The target is a ricin B lectin domain-containing protein from Actinomycetes, possibly a single domain of it, with the sequence: MHPTAGGYDKMAAAWYTALRSVPGSLETTGGATGSALVGAASGRCLDVPGSNTTNGTQPIIWDCSGNANQQWTYTASKQLQALGKCLDAPTGAVAGAKAQIYSCSGQANQQWTLNADGTISSVSSGLCLDVYGAATANNTPVVLWTCTAAANQRWNR

The binder is a 75-residue helical miniprotein that starts as: DEEEEVAEEIYNLVVIAIFRPELVEGVKEFVREAYRENPKIRIRFAEYVKRKTGGLSPERRKQVLKDIKEVLKGV

Predicted complex (target, then binder):
């Protein structure tokens, strides 16, 4: 819902609408080949924005679409894979670091534990996948943070 | 209420801009317009931020507040 009365509603609306448009859902094709990771707080899915497989791309949460950019396969090697890339905790990550996707290396910074409390923790850092600022909106970035098991760190599979 | 909804929209836009610096100027303009049209939004946004971050650890809350302040610098 937009604010009533005033010029900012008109001036902001077009770019605000464009900002909230999901590049990933518009650019994703193909069938479901993995599982969605659904944020407990938001009901939204872990998403590779715009299906952009460039190394370093930060995942977001977005309305669940069933498209390939929201399909994560958990491998026997503890990798979480989407679009041929691996979920990655950057080497030396500390709390606040961007989660990213990256070419799969088999290293510990691309290994994840799917914990019984719903958190997903990095094997190398011990940090959890965290929806920044406890925000729930489309396009909210996902980071690594100290595990608290709060709803913004819990994922339903 | 409409003021709460605007405060929430500001929060969501600011959070997105924290990791997308190309969006910062657009978000700042949105917030300036919101404050100009209804000055109560400034207070309501501050209250919304306090509620939204209140469940975070002190360290996490401090970082989020710092990031919000940086995005809205000069607003």
């Amino acid at each position: 819902m937009h604010p009533t009365a005033g010029g900012y509603d008109k001036m902001a609306a077009a770019w605000y609408t464009a900002l909230r448009s999901v590049p990933g859902s518009l650019e994703t094709t193909g069938g479901a080949t993995g599982s969605a990771l659904v944020g407990a707080a938001s009901g939204r899915c872990l998403d590779v924005p715009g299906s952009n497989t460039t190394n370093g791309t930060q995942p977001i949460i977005w309305d669940c679409s069933g498209n390939a950019n929201q399909q994560w396969t958990y491998t026997a090697s503890k990798q979480l894979q989407a679009l041929g890339k691996c979920l990655d905790a950057p080497t030396g990550a500390v709390a606040g670091a961007k989660a990213q996707i990256y070419s799969c290396s088999g290293q510990a910074n691309q290994q994840w534990t799917l914990n019984a409390d719903g958190t997903i923790s990095s094997v190398s850092s011990g940090l959890c996948l965290d929806v920044y600022g406890a925000a729930t909106a489309n396009n909210t970035p996902v980071v690594l943070w100290t595990c608290t098991a709060a709803a913004n760190q819990r994922w339903n599979r | 209420d409409e003021e709460e909804e605007v405060a929430e929209e500001i929060y969501n836009l600011v959070v997105i801009a924290i990791f997308r610096p190309e969006l910062v100027e657009g978000v700042k303009e949105f917030v300036r317009e919101a404050y100009r049209e209804n000055p109560k939004i400034r207070i309501r946004f501050a209250e919304y931020v306090k509620r939204k971050t209140g469940g975070l650890s002190p360290e996490r809350r401090k970082q989020v507040l710092k990031d919000i302040k940086e995005v809205l610098k000069g607003v």

The site has two parts. One is a helical stretch of the target bearing Y8, W15, Y16 and L19, which faces binder helices 1 and 2. The other is a surface of strands and loops, including target D130, Y132, G133, A134, N139 and W145, which faces helices 1, 3 and 4. All structures and binding changes here come from a model's predictions, and none is measured. Substitutions always refer to the binder.

Problem: Step 1 makes E9D in helix 1 and A34I in helix 2. E9 rests against target Y16, and A34 against target Y8. What do a shorter acid and a larger hydrophobe do?

Solution: The design ranks about the same, so the start remains the running best. D9 hydrogen-bonds to target Y8 and touches target W15, while I34 still meets Y8. The contacts seem to be rearranged without net benefit.

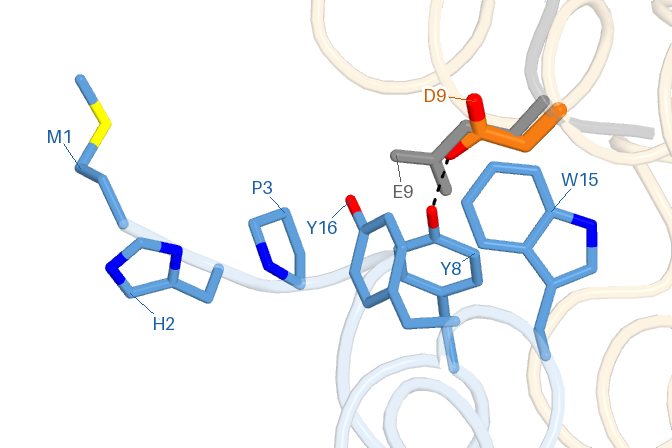
E9D near target Y8, W15 and Y16, with the old side chain gray, the new one orange and target residues blue. Throughout, dashed lines are the polar contacts of just the one model drawn; a bond that most other predictions lack is treated as absent in the text.

Problem: Step 2 makes L56F in the loop between helices 3 and 4, where the leucine has no consistent contact with the target. How does an aromatic ring fare?

Solution: Binding is predicted to strengthen greatly, and L56F is carried forward. F56 lies against target G133 and A134. These small residues leave their backbone accessible, and a broad, flat ring probably covers it as leucine cannot.

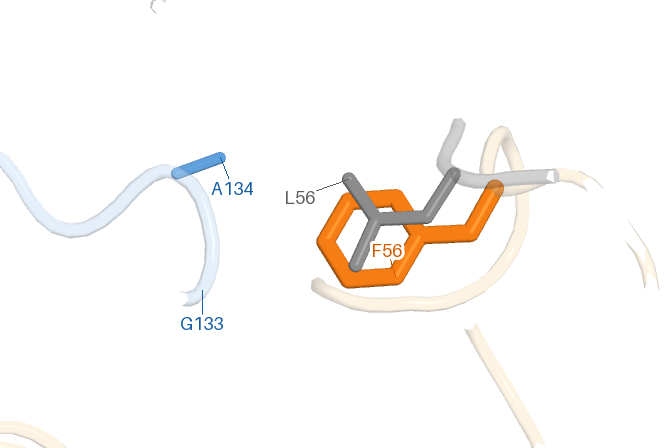
L56F beside target G133 and A134.

Problem: Step 3 combines V6L in helix 1 with R60M in helix 4. V6 grazes target Y8, while R60 forms a salt bridge with target D130 and leans on target W145. What follows from making both changes?

Solution: The design ranks better and becomes the running best. L6 makes fuller contact with Y8, and M60 keeps W145 but loses the salt bridge. Added nonpolar contact may outweigh that loss, though neither substitution can be credited alone.

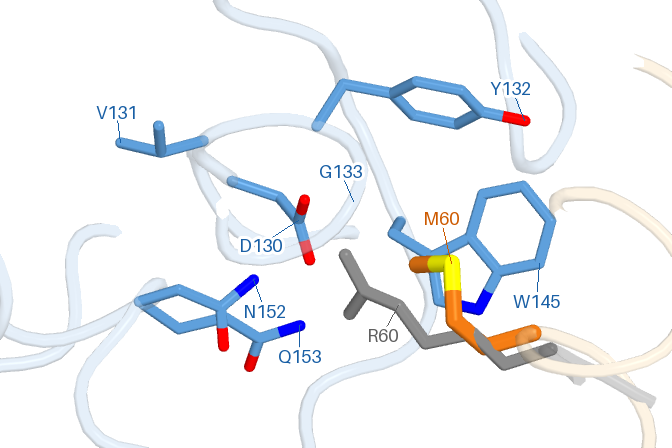
R60M among target D130, Y132 and W145.

Problem: Step 4 tries E2Y at the start of helix 1, where E2 now has no lasting target contact. Does a tyrosine change anything?

Solution: Predicted binding is essentially unchanged, and the substitution is dropped. Y2 finds no stable partner either, so its ring apparently has nothing to cover.

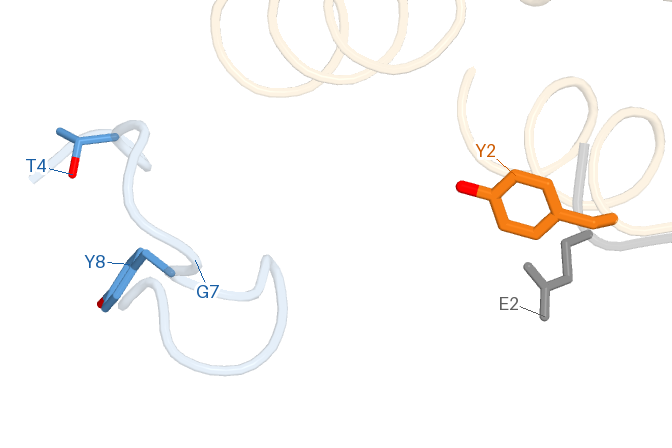
E2Y with target T4, G7 and Y8.

Problem: Step 5 makes M60Y and K62E, both in helix 4. M60 touches target W145, and K62 makes no regular contact. How does this pair compare?

Solution: It is expected to be a much stronger binder, and both substitutions enter the running best. Y60 lies against target D130, Y132 and W145, and hydrogen-bonds to D130, N152 and the backbone of G133. E62 stays off the interface. The contacts point to tyrosine, which joins a nonpolar ring to a polar tip, although this step does not separate the two changes.

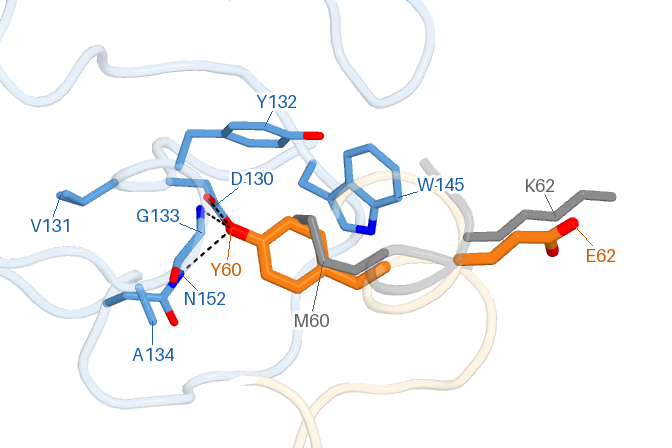
M60Y and K62E, with target D130, Y132, G133, W145 and N152.

Problem: Step 6 makes E2G, removing a side chain that has no settled place on the target. What is the effect?

Solution: The ranking hardly moves, and E2 stays. G2 only brushes target M1. With glutamate, tyrosine and glycine faring alike, position 2 seems to matter little.

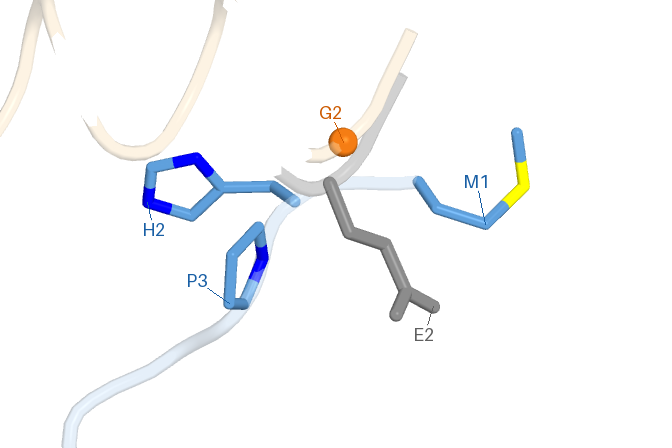
E2G near target M1, H2 and P3.

Problem: Step 7 pairs I16M in helix 1 with Y60M. I16 touches target N139, and Y60 bonds to target D130, N152 and G133 while contacting Y132 and W145. How do two methionines perform?

Solution: The design ranks far worse and is set aside. M16 keeps N139 and adds target L19, but M60 retains only W145. Losing the tyrosine's hydrogen bonds and ring contacts is the likelier cause.

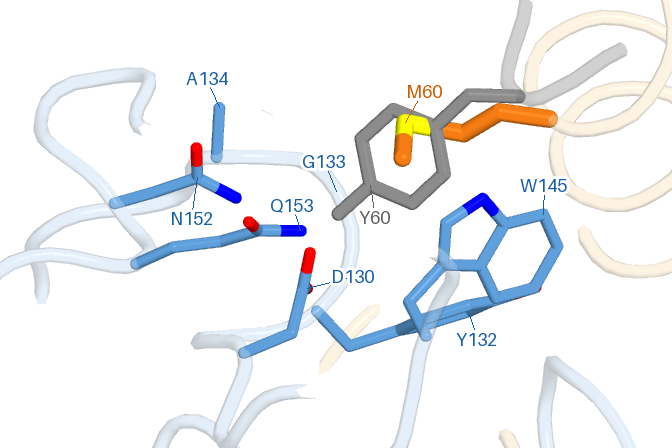
Y60M with target D130, Y132, W145 and N152.

Problem: Step 8 makes N38V in the loop after helix 2, where the asparagine has no persistent target contact. Does a nonpolar residue make a difference?

Solution: No clear change in binding is predicted, and the running best stands. V38 just skims target G6, probably burying too little surface to count.

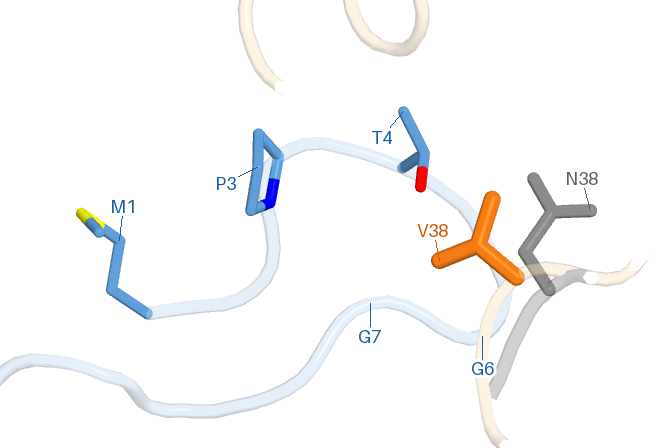
N38V near target T4, G6 and G7.

Problem: Step 9 makes D67V in helix 4. D67 both touches target Y132 and hydrogen-bonds to it. What happens with valine?

Solution: The substitution is predicted to weaken binding and is not kept. V67 still touches Y132 but cannot accept its hydrogen bond. Binder F19 also loses contact with Y132, and binder Y60 loses its bond to target N152, suggesting that the aspartate helps organize this whole patch.

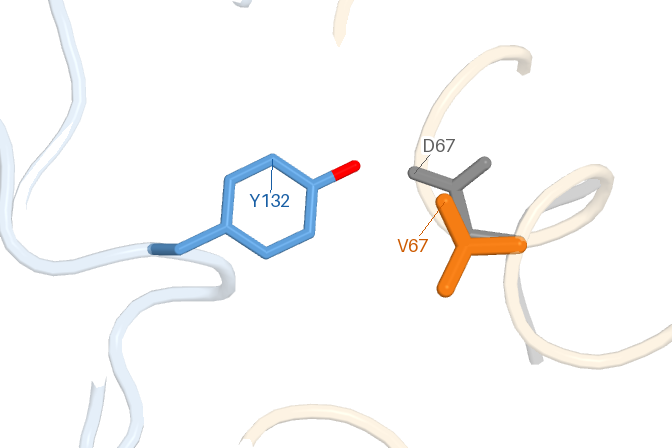
D67V beside target Y132.

Problem: Step 10 makes I16T and Y60H. I16 sits against target N139, while Y60 spans target D130, Y132, G133, W145 and N152. What do these smaller polar residues do?

Solution: A much weaker binder is expected, so neither is retained. T16 preserves the N139 contact, whereas H60 meets only W145. Histidine is aromatic and can hydrogen-bond, but it is probably too short to reach the tyrosine's partners.

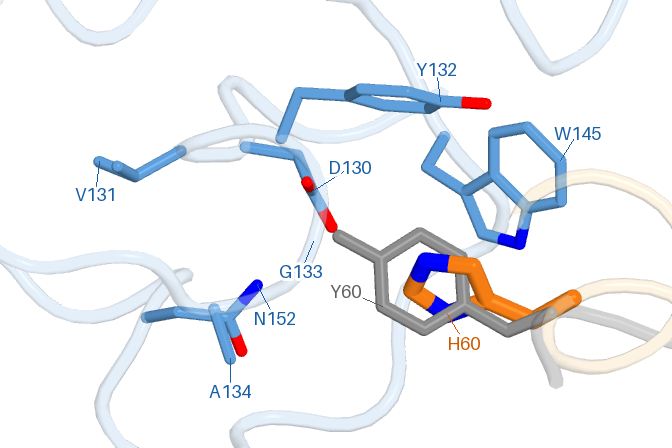
Y60H with target D130, G133, W145 and N152.

Problem: Step 11 makes I16R and F19N in helix 1. I16 contacts target N139, and F19 nestles among target Q58, K98, Y132, P141 and V143. How does the design respond?

Solution: It ranks worse, and the running best is unchanged. The binder shifts on the target. R16 keeps N139 and bonds to the backbone of target N138, but N19 only grazes Q58, K98 and V143. Losing the ring that fills this hollow plausibly explains the decline, though the arginine may contribute.

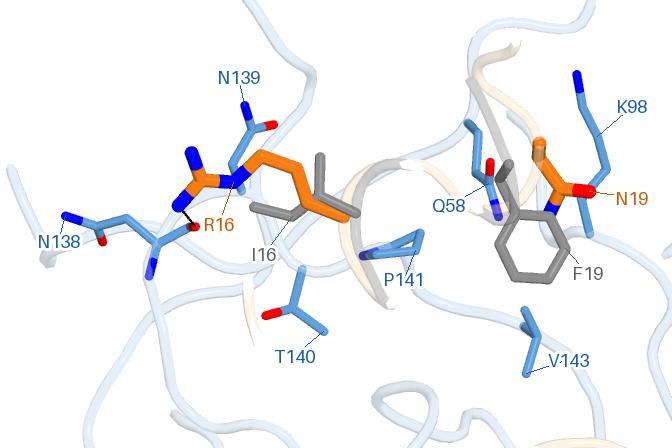
F19N and I16R with target Q58, K98, N138, N139 and V143.

Problem: Step 12 combines E9P with Y60A. E9 now hydrogen-bonds to target Y16 and forms a salt bridge with target R20, and Y60 has its network around target D130. What comes of proline and alanine?

Solution: Predicted binding weakens sharply, and both are discarded. P9 trades its polar links for contact with target A12, and A60 touches only target W145. Both positions lose hydrogen bonds, and proline may also strain helix 1, so the cost cannot be apportioned.

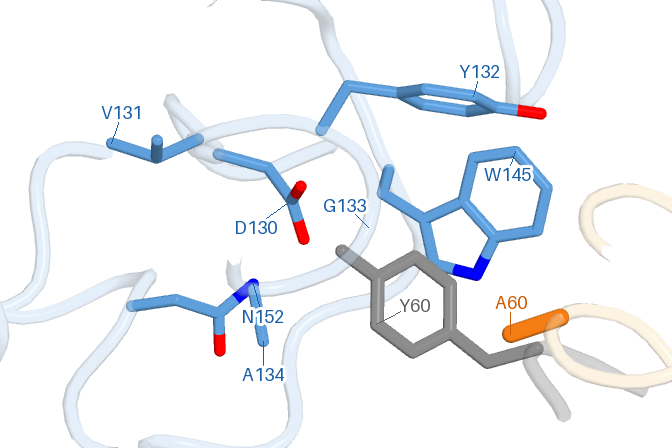
Y60A with target D130, Y132 and W145.

Problem: Step 13 makes E3Q in helix 1 and G26N in helix 2. E3 has no dependable target contact, and G26 lightly brushes target M11 and W15. Where does this design rank?

Solution: It comes out about level with the running best, which stays. Q3 remains unengaged, and N26 rests against W15. That added contact brings no evident benefit.

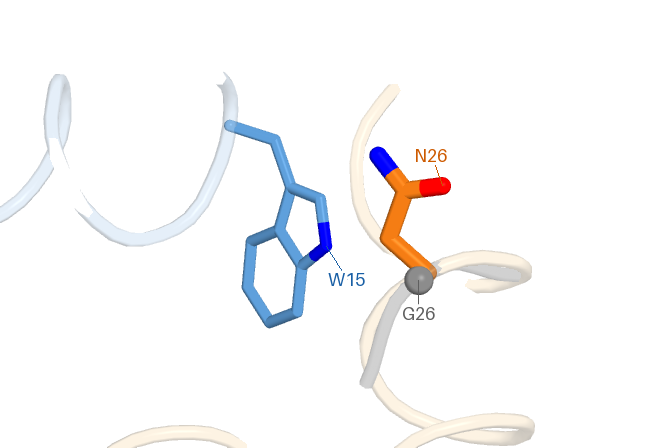
G26N beside target W15.

Problem: Step 14 makes Y60Q alone, replacing the tyrosine that bonds to target D130, N152 and G133. How does a flexible amide compare?

Solution: The design ranks far worse, and Y60 stays. Q60 touches target W145 but makes none of those hydrogen bonds. This single change shows how much the prediction depends on position 60. Polarity is evidently insufficient, and the rigid ring probably both fills the space and positions the hydroxyl.

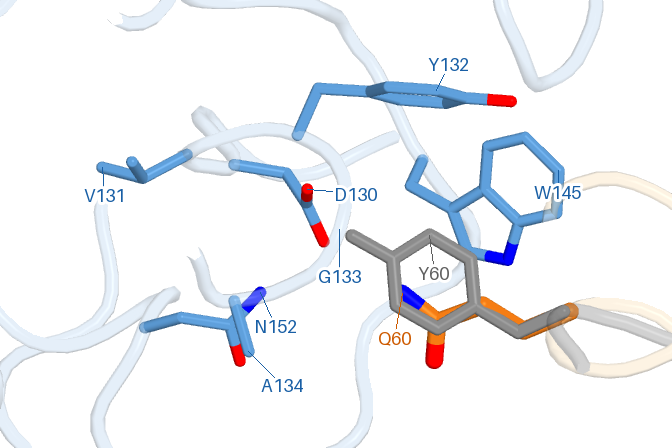
Y60Q with target D130, G133, W145 and N152.

Problem: Step 15 makes F30M in helix 2 together with Y60V. F30 lies against target Y8 and Y16, and Y60 occupies the patch between target D130 and W145. What happens when both rings become aliphatic side chains?

Solution: The pair is predicted to weaken binding greatly and is not adopted. M30 loses regular target contact, and V60 keeps only W145. Since replacing Y60 alone can cause a large drop, the cost of F30M is uncertain.

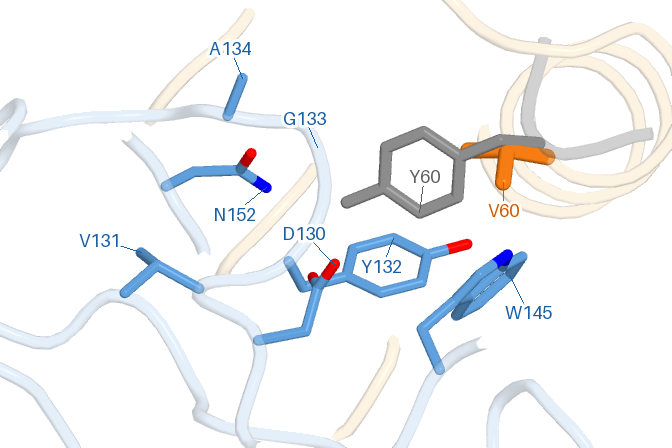
Y60V with target D130, Y132 and W145.

Problem: Step 16 makes F30W and D67F. F30 meets target Y8 and Y16, and D67 hydrogen-bonds to target Y132. What does more aromatic bulk do?

Solution: This is expected to be a weaker binder, so the running best holds. W30 contacts target P3 and W15 instead. F67 touches Y132 without the hydrogen bond, and binder Y60 again loses target N152, although binder Q63 now bonds to Y132. The resemblance to D67V implicates position 67, without excluding an effect of W30.

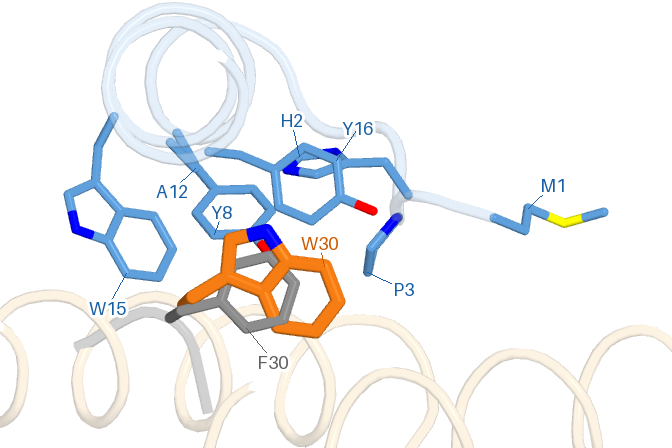
F30W with target P3, Y8, W15 and Y16.

Problem: Step 17 makes E33D in helix 2, where E33 now lacks a stable target contact. Does shortening the acid matter?

Solution: The ranking is much the same, and E33 is retained. D33 touches target A5, a peripheral contact that seems to add little.

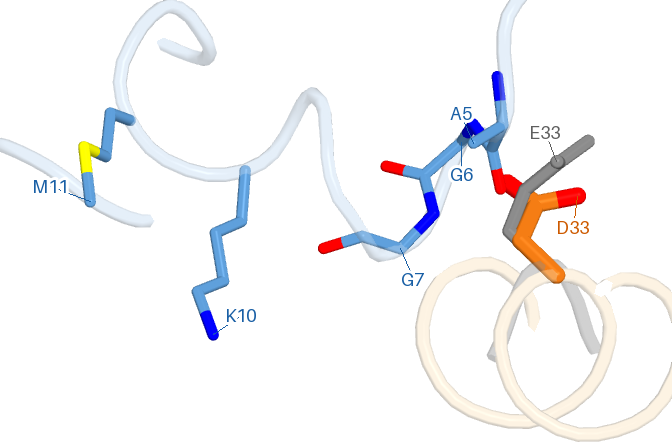
E33D near target A5, G6 and G7.

The overall best is the design from step 5. It carries V6L, L56F, R60Y and K62E, ranks far better than the start, and has a confidently predicted interface. Its sequence is: DEEEELAEEIYNLVVIAIFRPELVEGVKEFVREAYRENPKIRIRFAEYVKRKTGGFSPEYREQVLKDIKEVLKGV

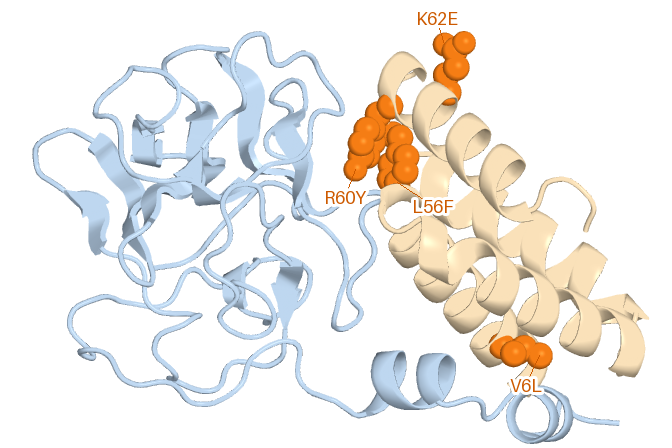
The final complex, with the target pale blue, the binder pale orange and side chains that differ from the start as orange spheres.

The predictions favor a binder that surrounds target Y132 and its neighboring loop with rings and well-placed hydrogen bonds. Binder position 60 wants tyrosine, which lies against target Y132 and W145 while bonding to D130, N152 and the G133 backbone. Position 56 favors phenylalanine over target G133 and A134, and position 67 favors aspartate as a hydrogen-bond partner for Y132.

With less direct evidence, the predictions support keeping binder F19 in the hollow by target P141 and V143. On the target's helical stretch, binder F30 covers Y8 and Y16, and binder E9 pairs with Y16 and R20, though neither is tested alone.

The changes to avoid are smaller or more flexible replacements for Y60, nonpolar residues at 67, and probably a small polar residue at 19. The substitutions tried at peripheral binder positions 2, 3, 26, 33 and 38 leave predicted binding about where it is.